A binder for this target has to settle on a surface of mixed character. Helices supply most of it, with two strands at one side, and greasy isoleucine, alanine and phenylalanine side chains sit among arginines, lysines, aspartate and glutamates. A side chain that suits one patch may therefore sit badly a few residues away. The target is a type II toxin-antitoxin system mRNA interferase toxin of the RelE/StbE family, from Bacteria candidate phyla, and the sequence shown may be one domain of it. The binder is a nanobody, and most of its contacts come from its three variable loops, CDR1, CDR2 and CDR3.

All the structures and binding outcomes described here are computed predictions; none has been measured.

Target sequence: MKIISIKISSHYAKTFDCLPQRAQRKAIEKIKVFQENPFDLSLRTHPLSGKEYKTWAFWIDFRYRIKFFFLSEREVLFLEAGTHSIYK

Starting nanobody sequence: EVQLQASGGGFVQPGGSLRLSCAASGSITIFLSVGWFRQAPGKEREFVSAIRVVGSTGSYYADSVKGRFTISRDNSKNTVYLQMNSLRAEDTATYYCAPYLKGSKEPFADYWGQGTQVTVSS

Residues are numbered straight along each chain, not by an antibody scheme. On the target, Ile6 and Ile8 lie in strands, while Ala13, Phe16, Asp17, Gln21, Arg25, Ile28, Ile31, Lys32 and Glu36 lie in helices. In the starting model, the nanobody's CDR1 places Ile30 against Ile6 and Ile31, and Leu32 against Phe16. CDR2 offers Arg52 to Asp17 and Val54 to Ile8. CDR3 covers the stretch from Gln21 to Lys32. This starting design is the first template. Each variant is compared with the template of the moment, and replaces it only if it ranks higher.

## Variant 1: R52S

The first mutation is in CDR2. In the template, the binder's Arg52 forms a salt bridge with the target's Asp17, and serine takes its place.

The variant ranks far lower, so the template stays. The modelling doesn't settle on a trustworthy pose, which leaves no reliable contacts to read for Ser52. The likely reason is charge: serine is neutral and can't form a salt bridge with Asp17.

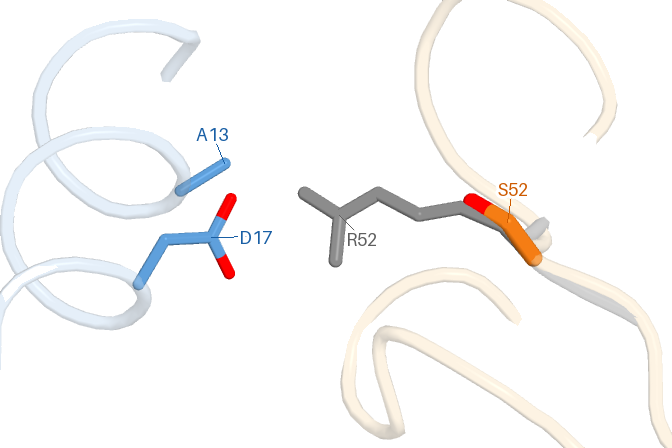
Close-up of R52S, laid onto the earlier design's pose, with the old side chain in gray, the new one in orange and the target's Ala13 and Asp17 in blue. Throughout, dashed lines are the polar contacts of just the one model drawn; the text counts only contacts that most of the models share.

## Variant 2: L101Q

Now CDR3. The binder's Leu101 lies against Gln24, Arg25 and Ile28 of the target, and the mutation swaps it for glutamine, similar in length but polar.

This variant is predicted to bind much more weakly, and the template is unchanged. Again the model gives no dependable placement. Glutamine probably gives up the greasy contact that leucine offers Ile28, though without a firm pose that remains a guess.

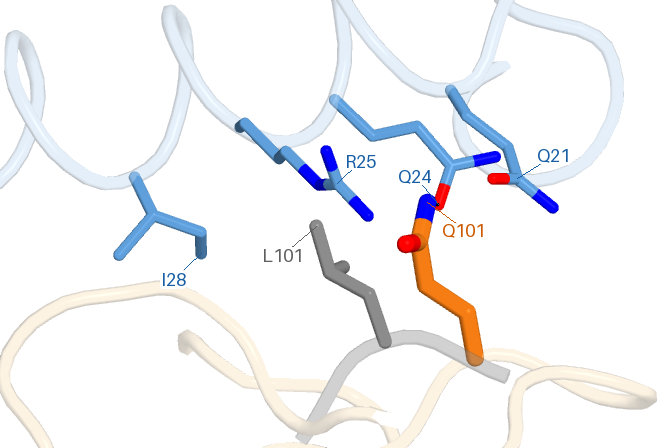
Close-up of L101Q, with the target's Gln21, Gln24, Arg25 and Ile28.

## Variant 3: D110A

Near the end of CDR3, the binder's Asp110 just grazes the target's Lys32. The mutation to alanine removes a negative charge close to a positive one.

The variant ranks higher and becomes the new template. Ala110 now rests against Lys32. On charge alone one might expect the aspartate to be preferred, and the contacts don't fully explain why it isn't. Perhaps the small, uncharged side chain simply allows a closer fit.

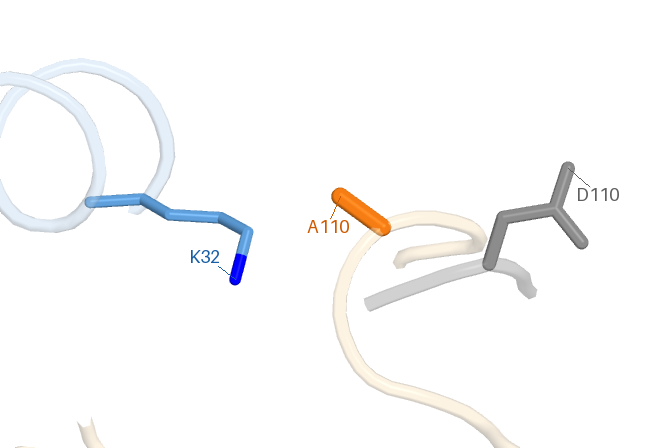
Close-up of D110A, with the target's Lys32.

## Variant 4: V34M and L101V

Two mutations arrive together. Val34, in CDR1, has no lasting contact with the target. Leu101, in CDR3, still covers Gln24, Arg25 and Ile28, and is trimmed to valine.

The pair is predicted to bind more tightly, and both mutations pass into the template. Met34 also stays clear of the target. Val101 lies against Gln21, Gln24 and Arg25, while Leu32 gains contact with Ala13. The backbone hydrogen bond to Gln21 moves from Lys102 to Gly103, and Val2 loses its contact with Gln35. A smaller greasy residue may suit position 101, but the two mutations are never separated, so neither can claim the gain.

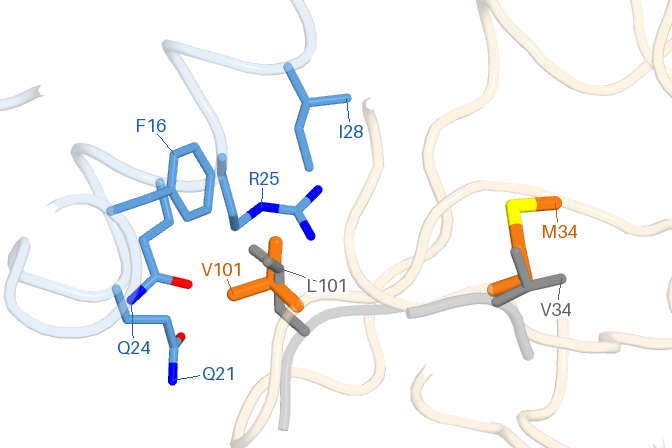
Close-up of L101V and V34M, with the target's Phe16, Gln21, Gln24, Arg25 and Ile28.

## Variant 5: F108D

In the current template, the binder's Phe108 in CDR3 touches Arg25, Ile28 and Glu29. The mutation replaces this large aromatic residue with a negatively charged aspartate.

The variant is expected to be a weaker binder, and the template holds. Asp108 sits near Glu29, which carries the same charge. Hydrogen bonds to Arg25 from Ser104 and from the backbone of Glu106 are lost, and the backbone of Gly103 lets go of Gln21. New backbone hydrogen bonds, from Lys102 to Gln21 and from Ala110 to Lys32, don't make up for this. Repulsion from Glu29 is a plausible cause.

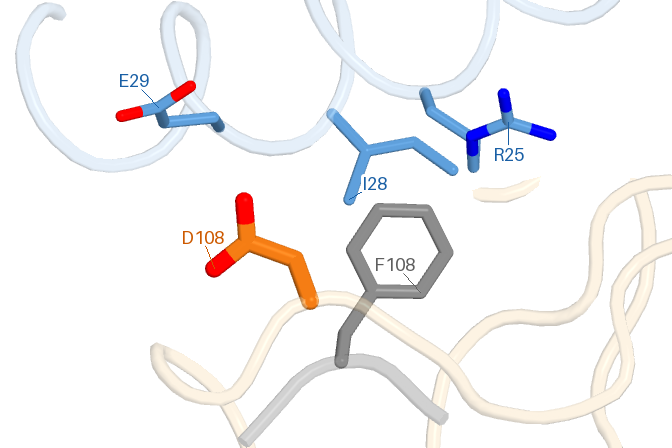
Close-up of F108D, with the target's Arg25, Ile28 and Glu29.

## Variant 6: T29V

Thr29 of CDR1 only brushes the target's Ile8. Valine is close to threonine in size but has no hydroxyl, so the mutation makes this spot greasier.

The ranking hardly moves, and the template is kept. Val29 does lie more firmly against Ile8, as one would expect of two greasy side chains. That extra contact is probably too small to matter to the prediction.

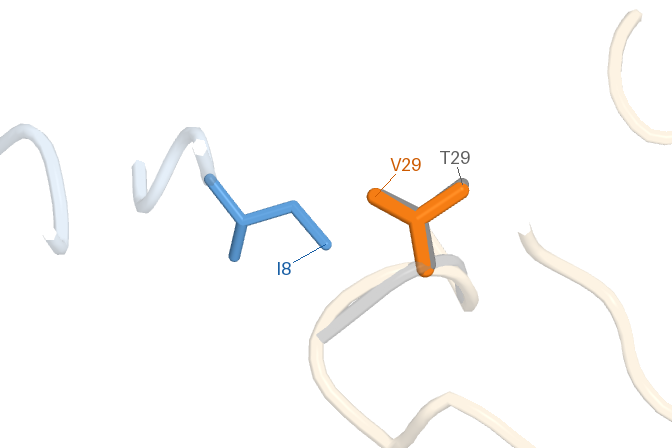
Close-up of T29V, with the target's Ile8.

## Variant 7: P107R

Pro107, in CDR3, has only a glancing contact with the target's Arg25. The mutation puts a long, positively charged arginine there.

It is expected to hurt: the variant ranks lower and is set aside. Arg107 finds no stable partner on the target. Its neighbor Glu106 now lies against Arg25 but also comes near Glu29, a like charge, and the hydrogen bonds to Arg25 from Ser104 and from the backbone of Glu106 disappear. Adding a positive charge close to Arg25 may be what disturbs this part of the loop.

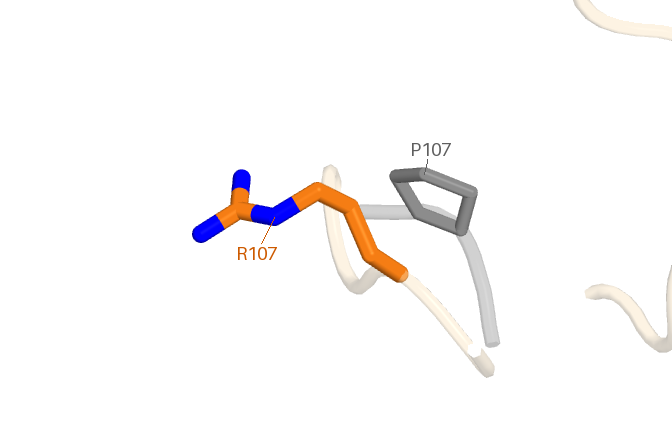
Close-up of P107R, where no target residue is close enough to be drawn.

## Variant 8: R52K

Back to CDR2, where the binder's Arg52 still holds its salt bridge with Asp17. Lysine keeps the positive charge but is shorter and ends in a different group.

The variant ranks far lower, and the template keeps its arginine. Lys52 scarcely reaches Asp17, and the salt bridge is gone. A positive charge alone seems not to be enough here; arginine's greater length may be part of what counts.

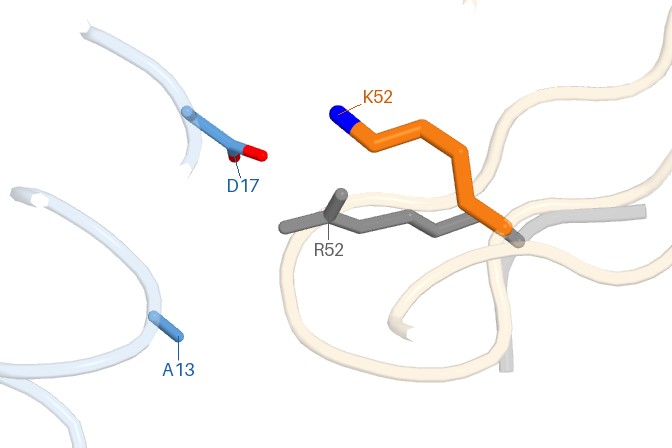
Close-up of R52K, with the target's Ala13 and Asp17.

## Variant 9: V101A and F108Y

Two CDR3 mutations come together. Val101 lies against Gln21, Gln24 and Arg25, and is cut down to alanine. Phe108 touches Arg25, Ile28 and Glu29, and gains a hydroxyl as tyrosine.

The pair is predicted to bind much more weakly, so neither mutation is carried forward. No convincing pose emerges, and the contacts can't say what fails. Alanine offers less greasy surface and tyrosine adds polarity, but this variant alone doesn't show which matters more.

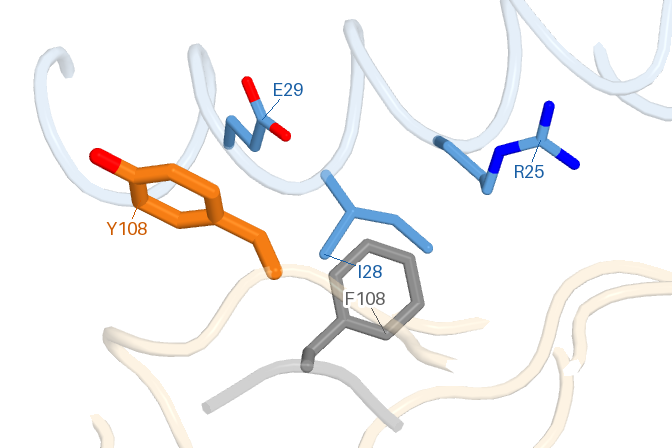
Close-up of F108Y, with the target's Arg25, Ile28 and Glu29.

## Variant 10: G103E

Gly103 in CDR3 has no side chain, and its backbone hydrogen-bonds to the target's Gln21. The mutation adds a long, negatively charged side chain at that point.

The variant ranks lower, and the template stays with glycine. Glu103 makes only a faint contact with Gln21, while the backbone of neighboring Lys102 takes up a hydrogen bond to the same residue. The bulk of glutamate probably pushes the loop out of its preferred position.

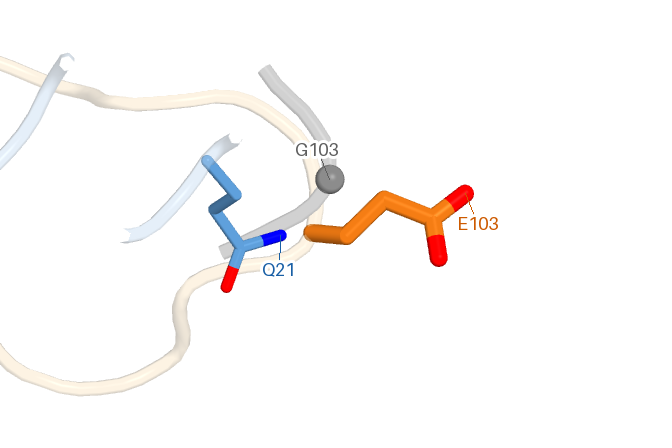
Close-up of G103E, with the target's Gln21.

## Variant 11: F108W

Phe108 comes up again, still in contact with Arg25, Ile28 and Glu29. Tryptophan is also aromatic, but larger.

This variant is expected to be a far weaker binder, and the template doesn't change. The model can't place Trp108 with any confidence. A plausible reading is that there isn't room for a bigger ring system.

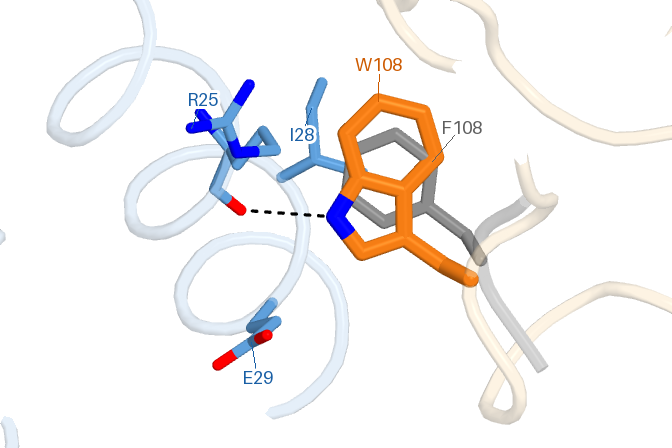
Close-up of F108W, with the target's Arg25, Ile28 and Glu29.

## Variant 12: A110N

The alanine at position 110, now part of the template, rests against the target's Lys32. Asparagine is larger and polar, yet uncharged.

The two rank about level, so the template keeps Ala110. The contact changes in kind: the backbone of Asn110 hydrogen-bonds to Lys32, where the alanine side chain had lain against it. One contact seems to stand in for the other.

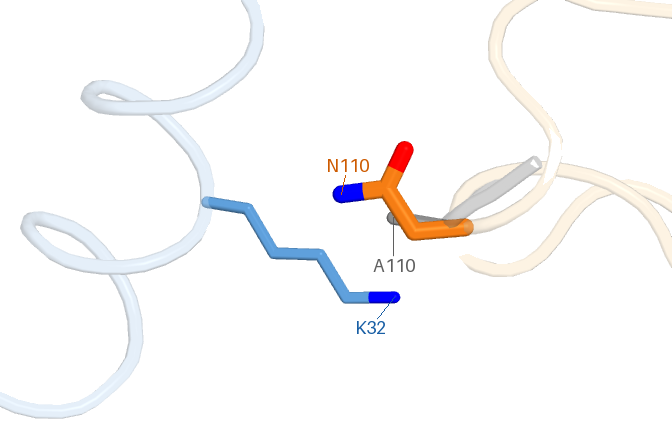
Close-up of A110N, with the target's Lys32.

## Variant 13: R52S on the current template

The serine mutation returns, this time in a binder that carries Met34, Val101 and Ala110. Arg52 still forms its salt bridge with the target's Asp17.

Once more the variant ranks far lower, and Arg52 remains in the template. No reliable pose appears on this background either. The loss of charge opposite Asp17 is still the simplest explanation.

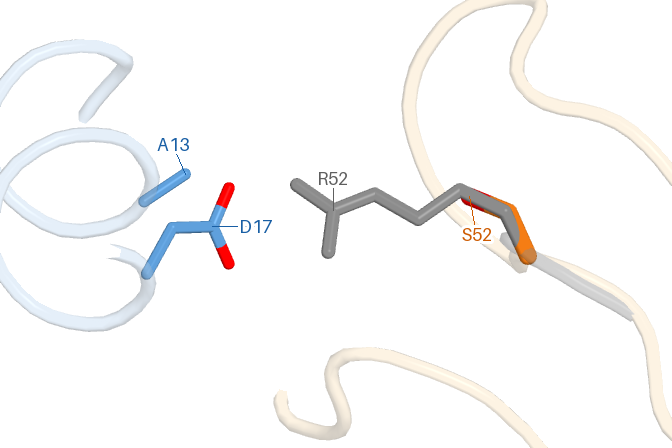
Close-up of R52S, laid onto the earlier design's pose, with the target's Ala13 and Asp17.

## Variant 14: I30K

In CDR1, the binder's Ile30 lies against the target's Ile6, one greasy side chain on another. The mutation brings in lysine, long and positively charged.

It is expected to hurt badly, and the template is retained. The predicted complex loses its definition, so Lys30 has no trusted contacts. Burying a charge beside Ile6 is likely to be costly.

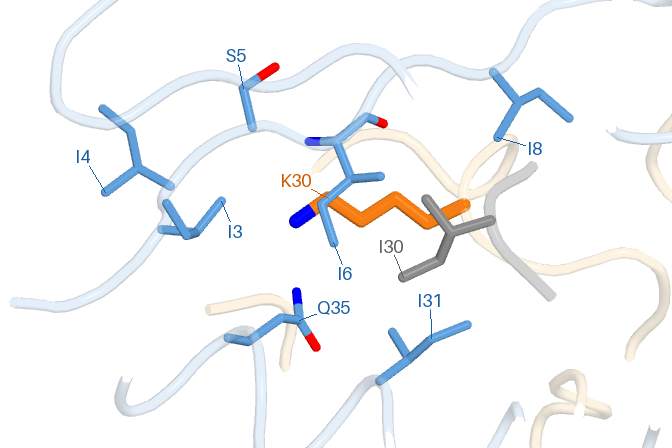
Close-up of I30K, laid onto the earlier design's pose, with the target's Ile3, Ile4, Ser5, Ile6, Ile8, Ile31 and Gln35.

## Variant 15: F31L

Next door in CDR1, Phe31 makes slight contact with the target's Ile28. Leucine keeps the greasy character but loses the aromatic ring.

The variant ranks far lower, and Phe31 stays in the template. Leu31 touches Ile28 as lightly as before, though Leu32 beside it loses its contact with Ala13. The missing ring may matter to how the loop is held, but the contacts don't account for so large a drop.

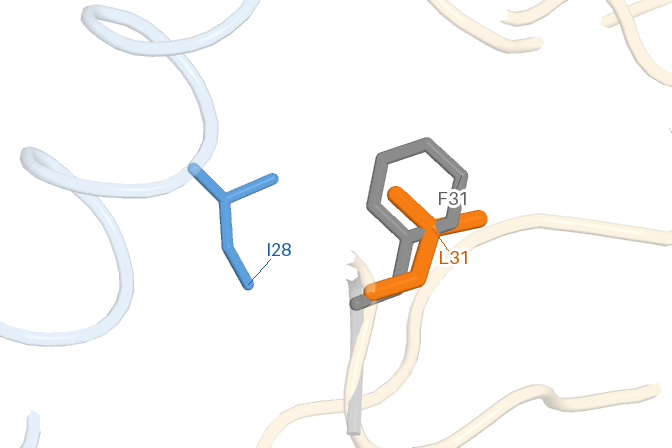
Close-up of F31L, with the target's Ile28.

## Variant 16: F108Y

Tyrosine at position 108 is now tried by itself. Phe108 touches Arg25, Ile28 and Glu29 on the target, and the mutation adds a single hydroxyl.

Even alone, it is predicted to bind much more weakly, and the template is unchanged. Tyr108 keeps Arg25 but loses Ile28 and Glu29. Backbone hydrogen bonds from Gly103 to Gln21 and from Glu106 to Arg25 vanish, while one from Ala110 to Lys32 appears. The added size and polarity probably don't suit this spot. The earlier pair could therefore have failed through F108Y alone, and the effect of V101A stays unknown.

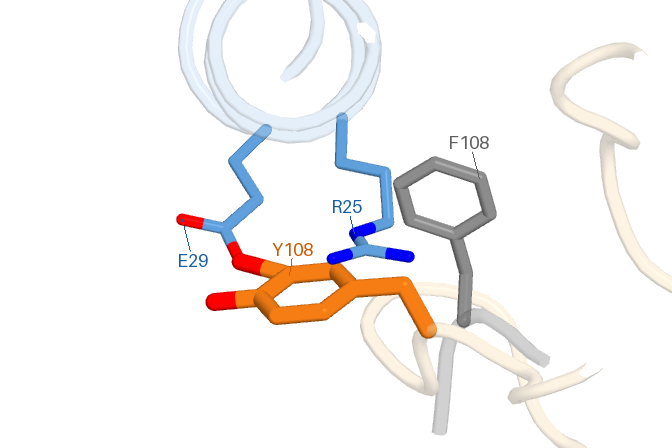
Close-up of F108Y, with the old binder laid onto the new pose and the target's Arg25 and Glu29.

## Variant 17: I30F

Ile30, in CDR1, sits against the target's Ile6. This mutation keeps the position greasy but makes the side chain larger and aromatic.

The variant ranks higher, and Phe30 enters the template. It reaches both Ile6 and Ile31. The broader greasy surface is the likely advantage, in keeping with the poor result for lysine at the same position.

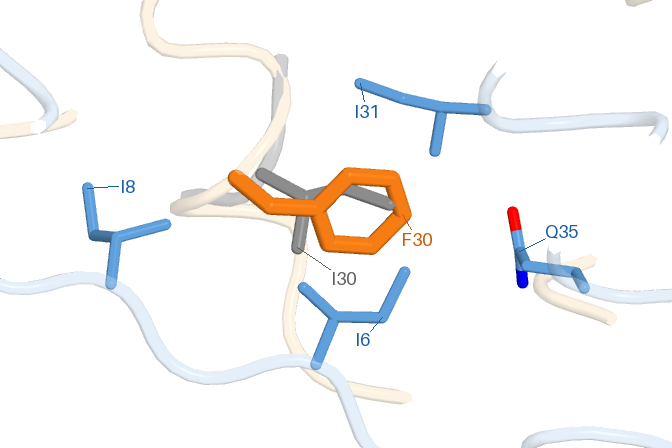
Close-up of I30F, with the target's Ile6, Ile8, Ile31 and Gln35.

## Variant 18: V54N

Val54, in CDR2, lies at the edge of the target's Ile8 and meets it only lightly in the current template. The mutation to asparagine replaces a greasy side chain with a polar one.

The variant ranks far lower, and the template keeps valine. Asn54 actually lies closer against Ile8, while Ser104 in CDR3 loses its contact with Gln21. Closer contact needn't be better contact: a polar group against isoleucine is a poor match, which may be the trouble.

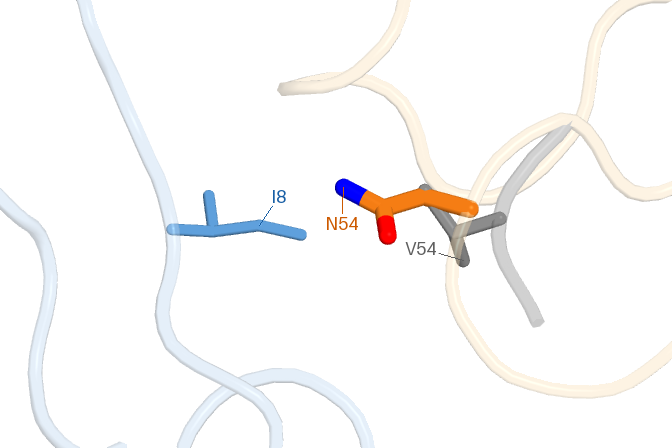
Close-up of V54N, with the target's Ile8.

## Variant 19: S33N, V53L and F108V

Three mutations come together. Ser33 in CDR1 and Val53 in CDR2 have no steady contact with the target. Phe108 in CDR3 touches Arg25, Ile28 and Glu29, and is cut down to valine.

Together they are predicted to bind more tightly, and all three join the template. Asn33 and Leu53 still don't touch the target. Val108 keeps Ile28 alone, Val101 picks up Gln21, and Tyr111 moves onto Ile28. Ala110 exchanges its side-chain contact with Lys32 for a backbone hydrogen bond. A smaller greasy residue may suit position 108, but the three mutations aren't tested apart.

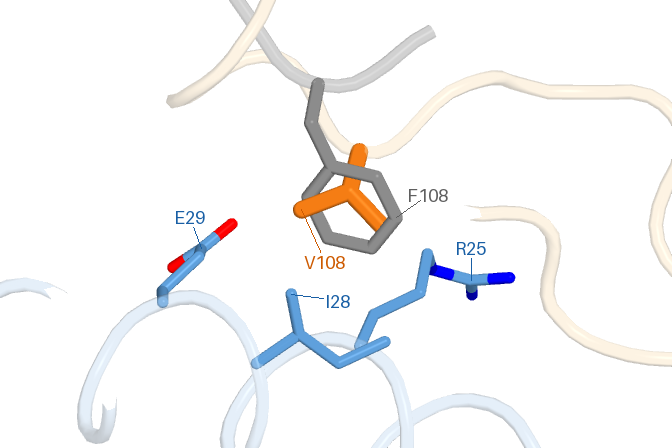
Close-up of F108V, with the target's Arg25, Ile28 and Glu29.

## The final design

This last template is the best design overall. It carries I30F, S33N, V34M, V53L, L101V, F108V and D110A, and it ranks far higher than the starting nanobody.

Final nanobody sequence: EVQLQASGGGFVQPGGSLRLSCAASGSITFFLNMGWFRQAPGKEREFVSAIRLVGSTGSYYADSVKGRFTISRDNSKNTVYLQMNSLRAEDTATYYCAPYVKGSKEPVAAYWGQGTQVTVSS

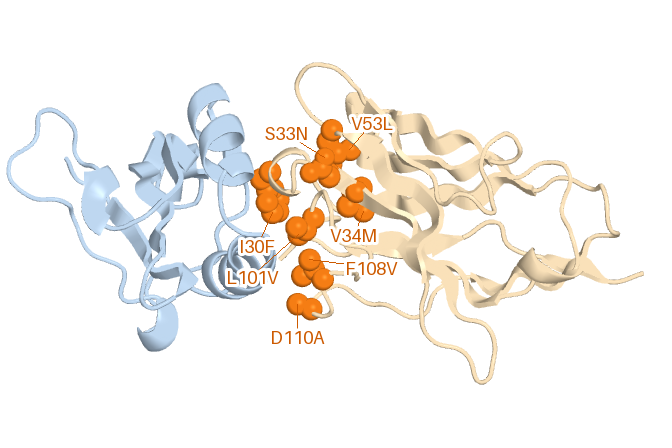
The whole final complex, with the target in pale blue, the binder in pale orange and the side chains that differ from the start as orange spheres.

## What this target wants from a binder

The predictions favor an arginine at binder position 52, facing Asp17. Both serine and lysine there cost a great deal, so a positive charge alone doesn't seem to be enough.

Around the target's Ile6, Ile8 and Ile31, they favor greasy side chains. Phenylalanine at position 30 ranks above isoleucine, and lysine does very badly. Valine at 54 is much preferred to asparagine. Phenylalanine at 31 is strongly preferred to leucine, for reasons the contacts leave open.

Over Gln21, Arg25 and Ile28, CDR3 seems to want modest greasy residues. At position 101, glutamine is poor, and valine comes with a gain shared with V34M. At 108, aspartate, tyrosine and tryptophan all lose to phenylalanine, while valine belongs to a successful trio, so its own share is uncertain. Glycine at 103 is favored over glutamate, and proline at 107 over arginine.

Near Lys32, a small uncharged residue at position 110 is favored: alanine ranks above aspartate and level with asparagine. What to avoid, on these predictions, is polarity or charge against the isoleucines, extra bulk at 108, and any replacement for Arg52 that gives up its salt bridge with Asp17.